Q: The target is the small CPxCG-related zinc finger protein from Halorussus.

Target sequence: MSGFRFECAYCDELVVSESVDAVKANAEAHLEAHRDEMRDVFTVAFGGTDCQNECGYVFPEDVDEEVGFECRACGHDNFPPFVTQYVYWRIEKTESVDTPRSETDSDDDR

Starting binder: NLKKKVLKIVIKIKKILKNLSPKTIKEIYYILSGKPPIEEFYESDDHKIVLNQLVAIIVEILLKIIQ

Backbone model:
């Protein structure tokens, strides 16, 4: 079966669909349950990044600051755009080539 | 505490990683993740984007090691 999957890094949840858009939506919705667990990842990875509402605020690069996902300037919740990018980089195809050498018979130098 | 020390170390690592090309950052990401992402959907040459993703997976790996 061809499709896409997302494995949660914080629990045993596995999101699978033939549609990449469905995997994205379902994985993003699931990760709301891990919002608190993902705060440290956001703080370190997205420190120095602009608020995605384009308000001019820049998230601090210092872990000694108490940082949430909400922009201090405009109140925008930056968790959705953060997890959208996070999920896209971690989606896999469920139909990966499992036999790479047997599938190259057209270029087989035998 | 140990978690905060680890996070501060990753911030220092991030500053070093900023000097690498987007291609090199992506290569390190693929090595650490153990499985490459689907390039057709989100491939980007934006240095900030690829750096953020590499740093994110480093944080997750290290935090799992120390928990």
């Amino acid at each position: 079966m061809s499709g896409f999957r997302f494995e949660c890094a914080y629990c045993d949840e596995l999101v699978v669909s033939e549609s990449v858009d469905a995997v994205k939506a379902n994985a993003e919705a699931h990760l709301e349950a891990h919002r608190d667990e993902m705060r440290d990842v956001f703080t370190v990875a997205f420190g120095g990044t602009d608020c995605q509402n384009e308000c001019g605020y820049v998230f601090p690069e210092d872990v000694d600051e108490e940082v949430g996902f909400e922009c201090r300037a405009c109140g925008h919740d930056n968790f959705p755009p953060f997890v959208t990018q996070y999920v896209y980089w971690r989606i896999e195809k469920t139909e990966s080539v499992d036999t790479p050498r047997s599938e190259t018979d057209s270029d087989d130098d035998r | 505490n140990l978690k905060k020390k680890v996070l501060k170390i990753v911030i220092k690592i991030k500053k070093i990683l900023k000097n690498l090309s987007p291609k090199t950052i992506k290569e390190i990401y693929y090595i650490l993740s153990g499985k490459p992402p689907i390039e057709e959907f989100y491939e980007s040459d934006d240095h900030k984007i690829v750096l953020n993703q590499l740093v994110a997976i480093i944080v997750e790996i290290l935090l799992k090691i120390i928990q």

All the structures and binding effects discussed here are computed predictions, not laboratory measurements.

What happens in the first trial, with the binder change I49S?

A: The predicted effect is neutral, so the starting design remains the incumbent. In helix 3, isoleucine rests against the target's Q85, whereas serine hydrogen-bonds to it. The binder's Q53 also gains contacts with target Y86 and R90. The new polar interactions may roughly repay the loss of nonpolar surface.

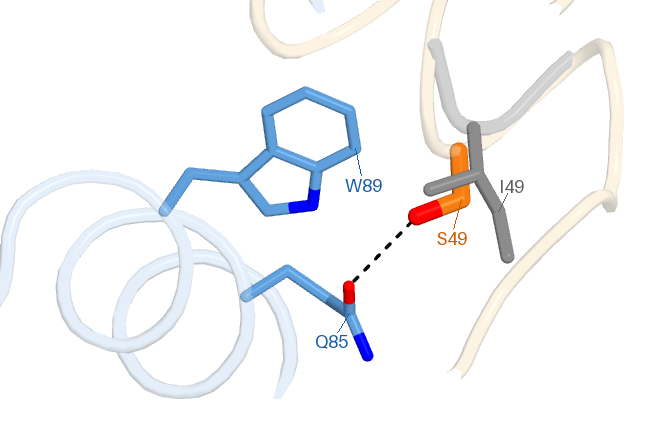
I49S beside target Q85 and W89, with the old side chain in gray, the new one in orange and target residues in blue. Only one of the repeated predictions is pictured each time, with dashes for its possible hydrogen bonds; a bond that most other predictions lack is treated as absent in the text.

Q: What does Y29M do in helix 2?

A: The modelled interface holds level, and the change is dropped. Tyrosine lies against target W89 and hydrogen-bonds to its backbone. Methionine keeps the nonpolar contact without that bond, suggesting that covering the tryptophan matters more than supplying a hydroxyl.

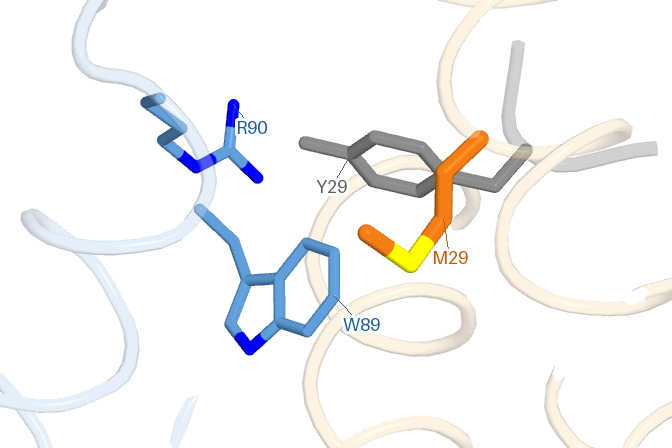
Y29M with target W89 and R90.

Q: How about P37L together with A56G?

A: The pair ties with the incumbent in silico and is not kept. Neither proline nor leucine at loop position 37 makes lasting contact with the target. In helix 3, alanine and glycine alike only graze target V41, A45 and R90, so little changes at the interface.

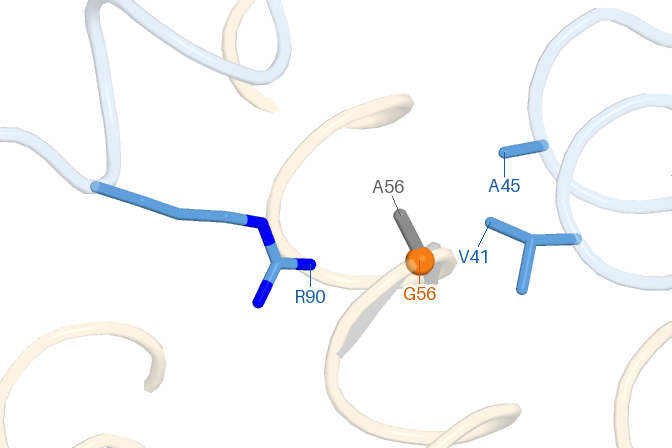
A56G near target V41, A45 and R90.

Q: What comes of K8R in helix 1?

A: It is favored by the calculation, and this design becomes the incumbent. Arginine preserves lysine's salt bridge to target D64 but loses the contact with target V63, while the binder's I49 comes away from target Q85. Arginine's broad charged group pairs well with carboxylates, though the contacts themselves do not explain the gain.

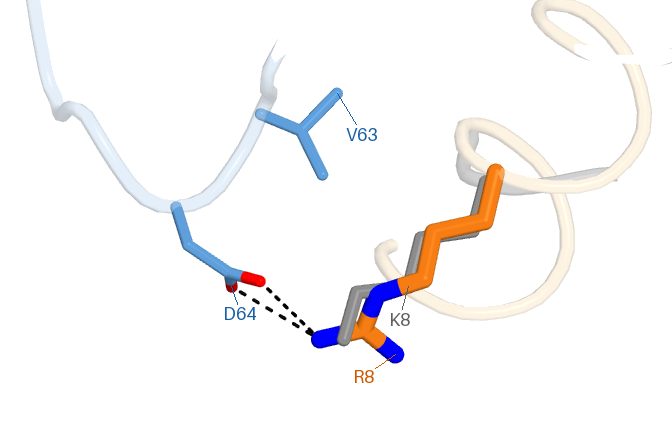
K8R alongside target V63 and D64.

Q: With R8 in place, what does Q53N do?

A: It is predicted to diminish binding, so Q53 stays. From helix 3, glutamine spans target Q85 and W89. Asparagine has the same amide on a shorter stem and reaches only W89, which suggests that length matters here. The binder's F41 also loses touch with target F4.

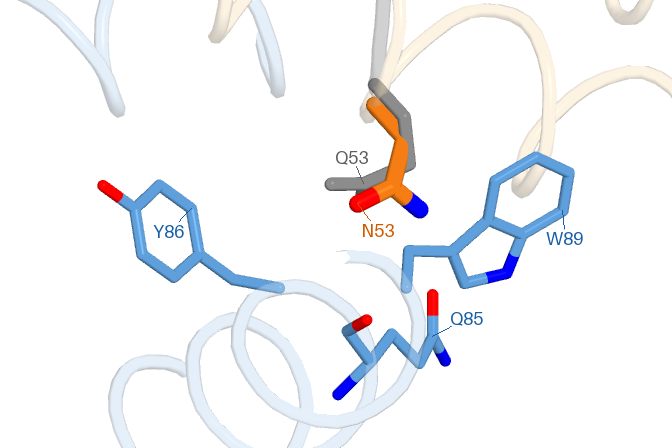
Q53N with target Q85, Y86 and W89.

Q: And K4R combined with N52Q?

A: The calculation has no clear preference, and the incumbent stands. In helix 1, arginine keeps the salt bridge to target D64 and adds another to E66. In helix 3, asparagine touches target A45 and hydrogen-bonds to T49, while glutamine instead meets F46 and bonds to Q85. The binder's K18 loses its bridge to target E61, so gains and losses may cancel.

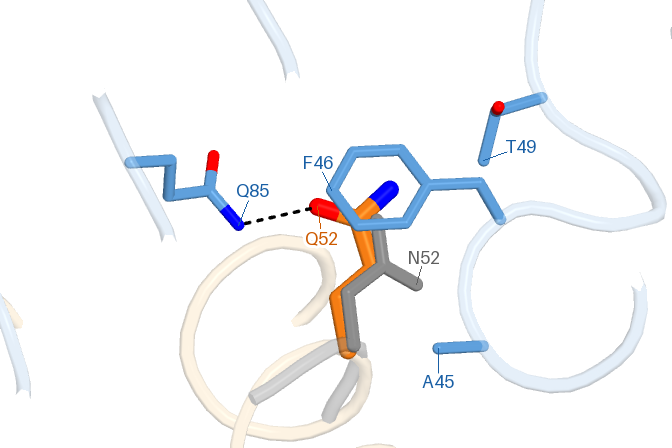
N52Q among target A45, F46, T49 and Q85.

Q: How does I11Y fare?

A: Predicted binding is about the same, so I11 is retained. This helix 1 isoleucine leans on target V44. Tyrosine does too, while extending to target E61, D62 and V63 and hydrogen-bonding to the backbone of T43. A wider footprint need not make a better design, and the contacts leave the tie unexplained.

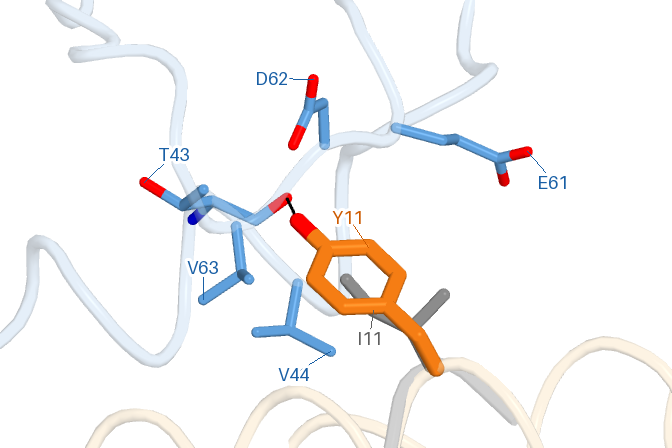
I11Y with target T43, V44, E61, D62 and V63.

Q: What about K35R with Q53N?

A: This pair underperforms in silico and is rejected. At loop position 35, arginine maintains lysine's contact and salt bridge with target E92. Asparagine at 53 again falls short of target Q85, and the binder's E40 loses its bridge to target K93. Since Q53N is unfavorable alone, it is the likelier cause.

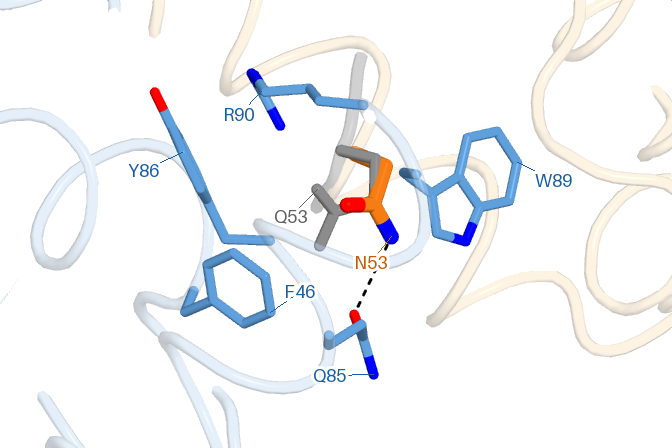
Q53N amid target F46, Q85, Y86, W89 and R90.

Q: What is the effect of L7A?

A: The modelled interface deteriorates sharply, and L7 stays. From helix 1, leucine fits against target D40, V44 and V63, whereas alanine reaches only V63. The binder's K14 also loses its backbone bond to target V44 and its salt bridge to E61. Leucine probably fills a largely nonpolar hollow and helps seat the whole helix.

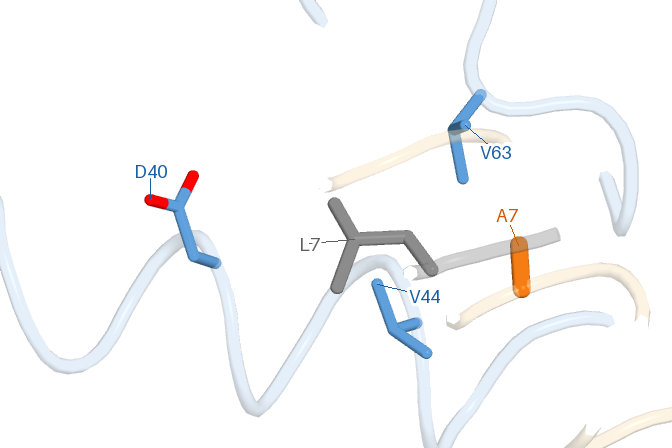
L7A facing target D40, V44 and V63.

Q: What happens with K14A and E43D?

A: The result is a draw in silico, and neither is adopted. Lysine in helix 1 hydrogen-bonds to the target backbone at V44, A45 and G47 and pairs with E61; alanine gives all that up. In the loop, glutamate 43 has no stable partner, and aspartate merely brushes target Y88. Lysine's bonds may barely repay the cost of shedding water, although the paired change prevents a clean reading.

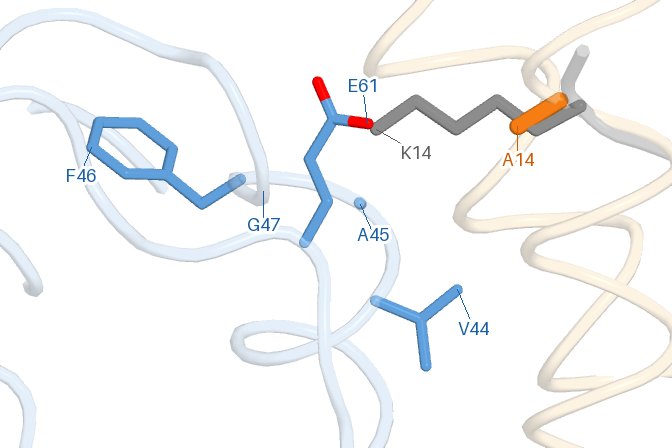
K14A with target V44, A45, F46, G47 and E61.

Q: How do I38E and I49Q do together?

A: Their predicted effect is negligible, leaving the incumbent in place. Loop residue I38 lies along target E92 and K93, while glutamate only skims K93. At binder position 49, glutamine keeps the incumbent's contact with target W89, adds a hydrogen bond to it and reaches Q85. Gains at one site could be masking losses at the other.

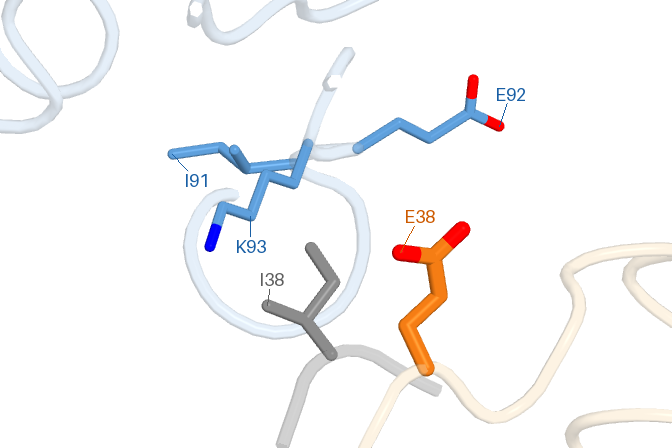
I38E near target I91, E92 and K93.

Q: And V50A with E60K, both in helix 3?

A: The combination is disfavored by the calculation and discarded. Position 50 touches target W89 with either side chain. Glutamate 60 nestles among target Y10, V41 and Y86, hydrogen-bonds to the tyrosines and forms a salt bridge with R90. Lysine loses this network and meets only target A9. Reversing the charge near an arginine is a plausible cause, but the trial does not separate it from V50A.

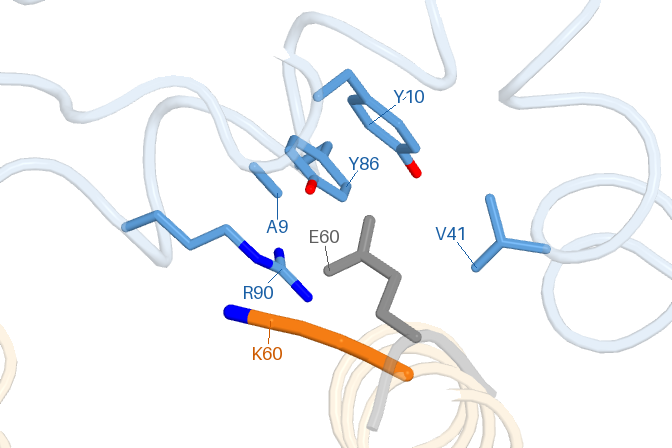
E60K with target A9, Y10, V41, Y86 and R90.

Q: What does E40W do in the loop?

A: The modelled interface is neither better nor worse, so E40 remains. Glutamate's salt bridge to target K93 gives way to tryptophan contacts with target V20 and Y88. Meanwhile the binder's F41 leaves target F4 and V20, so the new ring may simply be displacing its neighbour.

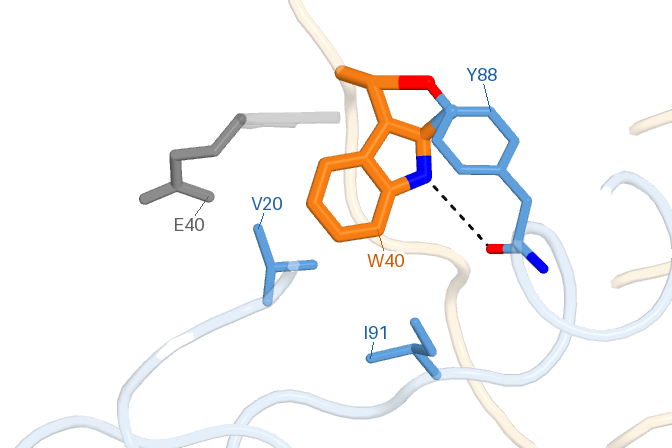
E40W beside target V20, Y88 and I91, with the old binder superimposed on the new pose.

Q: What about K48Q with N52Q?

A: Together they are predicted to boost binding, and both join R8 in the incumbent. In helix 3, position 48 touches target T49 before and after. Glutamine 52 again trades target A45 and T49 for contact with F46 and a hydrogen bond to Q85. That switch gives no net gain alongside K4R, so removing the charge at 48 may help, but neither change is tested alone.

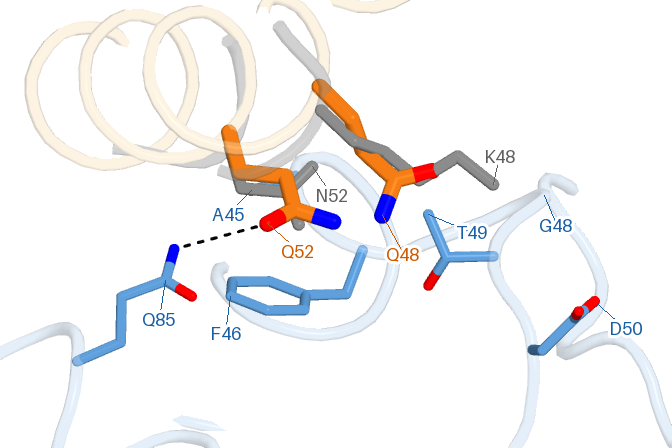
N52Q and K48Q with target A45, F46, G48, T49, D50 and Q85.

Q: How does N1S plus E43Y compare with that design?

A: It outperforms the incumbent in silico, and both changes are carried forward. The binder's first residue has no persistent target contact in either form. At loop position 43, glutamate hardly reaches target Y88 and W89, whereas tyrosine settles against both. An aromatic ring suits that aromatic surface and could explain the gain, though a contribution from N1S cannot be excluded.

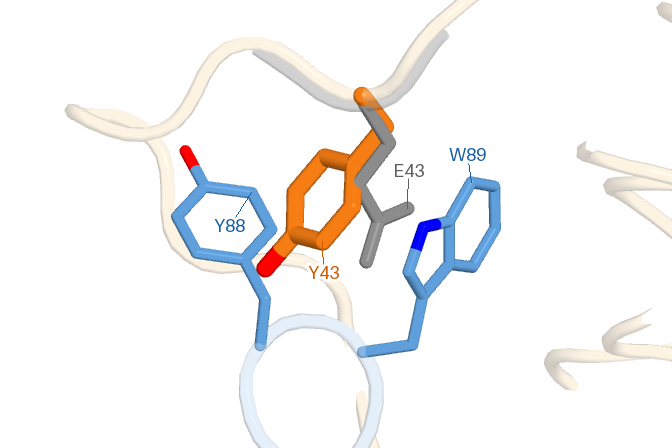
E43Y beside target Y88 and W89.

Q: What follows from I38Y with Q53N?

A: The predicted effect is negative, so the incumbent holds. Tyrosine 38 keeps isoleucine's contacts with target F4, I91 and K93 and exchanges E92 for V20, while its backbone bonds to that of I91. Asparagine 53 once more misses target Q85, and the binder's Y43 slips off target Y88. Q53N could account for the decline, leaving the worth of I38Y uncertain.

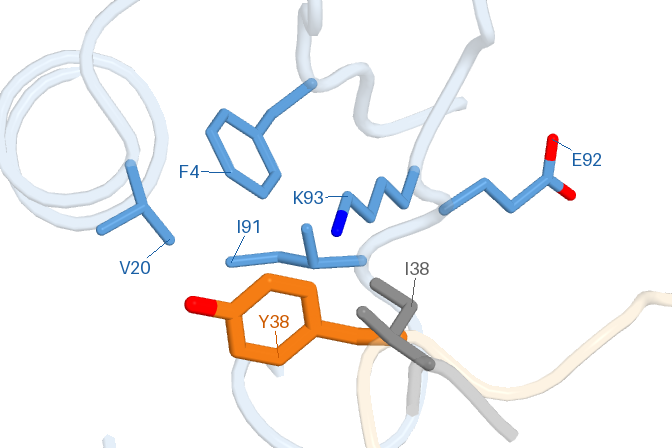
I38Y among target F4, V20, I91, E92 and K93.

Q: And F41W with V59Q?

A: The modelled interface deteriorates, and neither change is kept. Phenylalanine in the loop touches target V20, Y88 and I91, but the bulkier tryptophan retains only V20. In helix 3, valine covers target V41 and V44; glutamine keeps V44, loses V41 and hydrogen-bonds to the backbone of target D40. A poorly fitting ring, a polar group on a nonpolar patch, or both could be responsible.

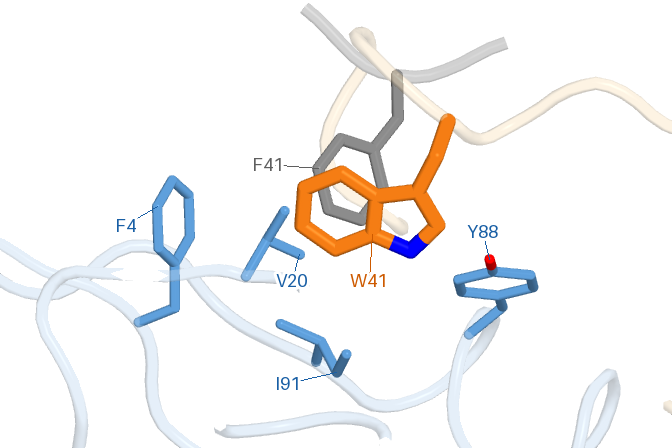
F41W with target F4, V20, Y88 and I91.

Q: Which design is best overall?

A: The one carrying N1S, K8R, E43Y, K48Q and N52Q. It far outperforms the starting design in silico, and its interface is predicted with confidence.

Final binder: SLKKKVLRIVIKIKKILKNLSPKTIKEIYYILSGKPPIEEFYYSDDHQIVLQQLVAIIVEILLKIIQ

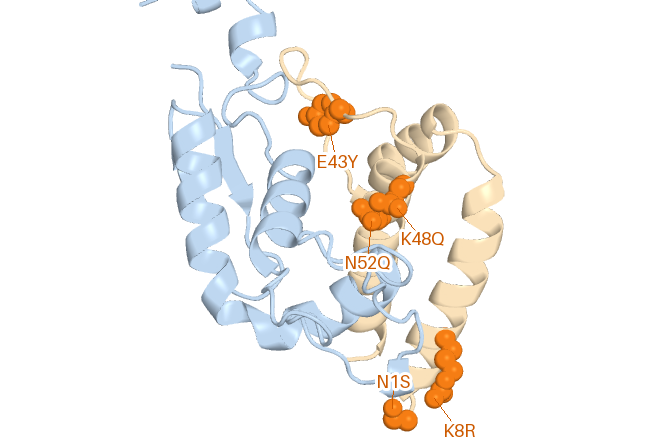
The whole final complex, with the target in pale blue, the binder in pale orange and side chains that differ from the start as orange spheres.

Q: What does this target want from a binder?

A: In helix 1, the predictions favor a substantial nonpolar side chain at position 7, where leucine meets target V44 and V63. Positive residues nearby complement the target's acidic D40, D64 and E66, with arginine preferred to lysine at binder position 8.

Around target Y88 and W89, they favor aromatic and nonpolar cover, supplied by the binder's F41 and Y43 and by tyrosine or methionine at 29.

In helix 3, they favor glutamine at 53, long enough to span target Q85 and W89, and glutamines at 48 and 52 as a pair. Evidence from paired changes also supports keeping a nonpolar V59 against target V41 and V44, and an acidic E60 facing target Y10, Y86 and R90.

The calculation argues most strongly against trimming the binder's L7 to alanine, and consistently against shortening Q53. It also disfavors V50A with E60K, and F41W with V59Q. Larger rings at binder positions 11 and 40 bring no predicted benefit, so judge each new contact together with whatever it displaces.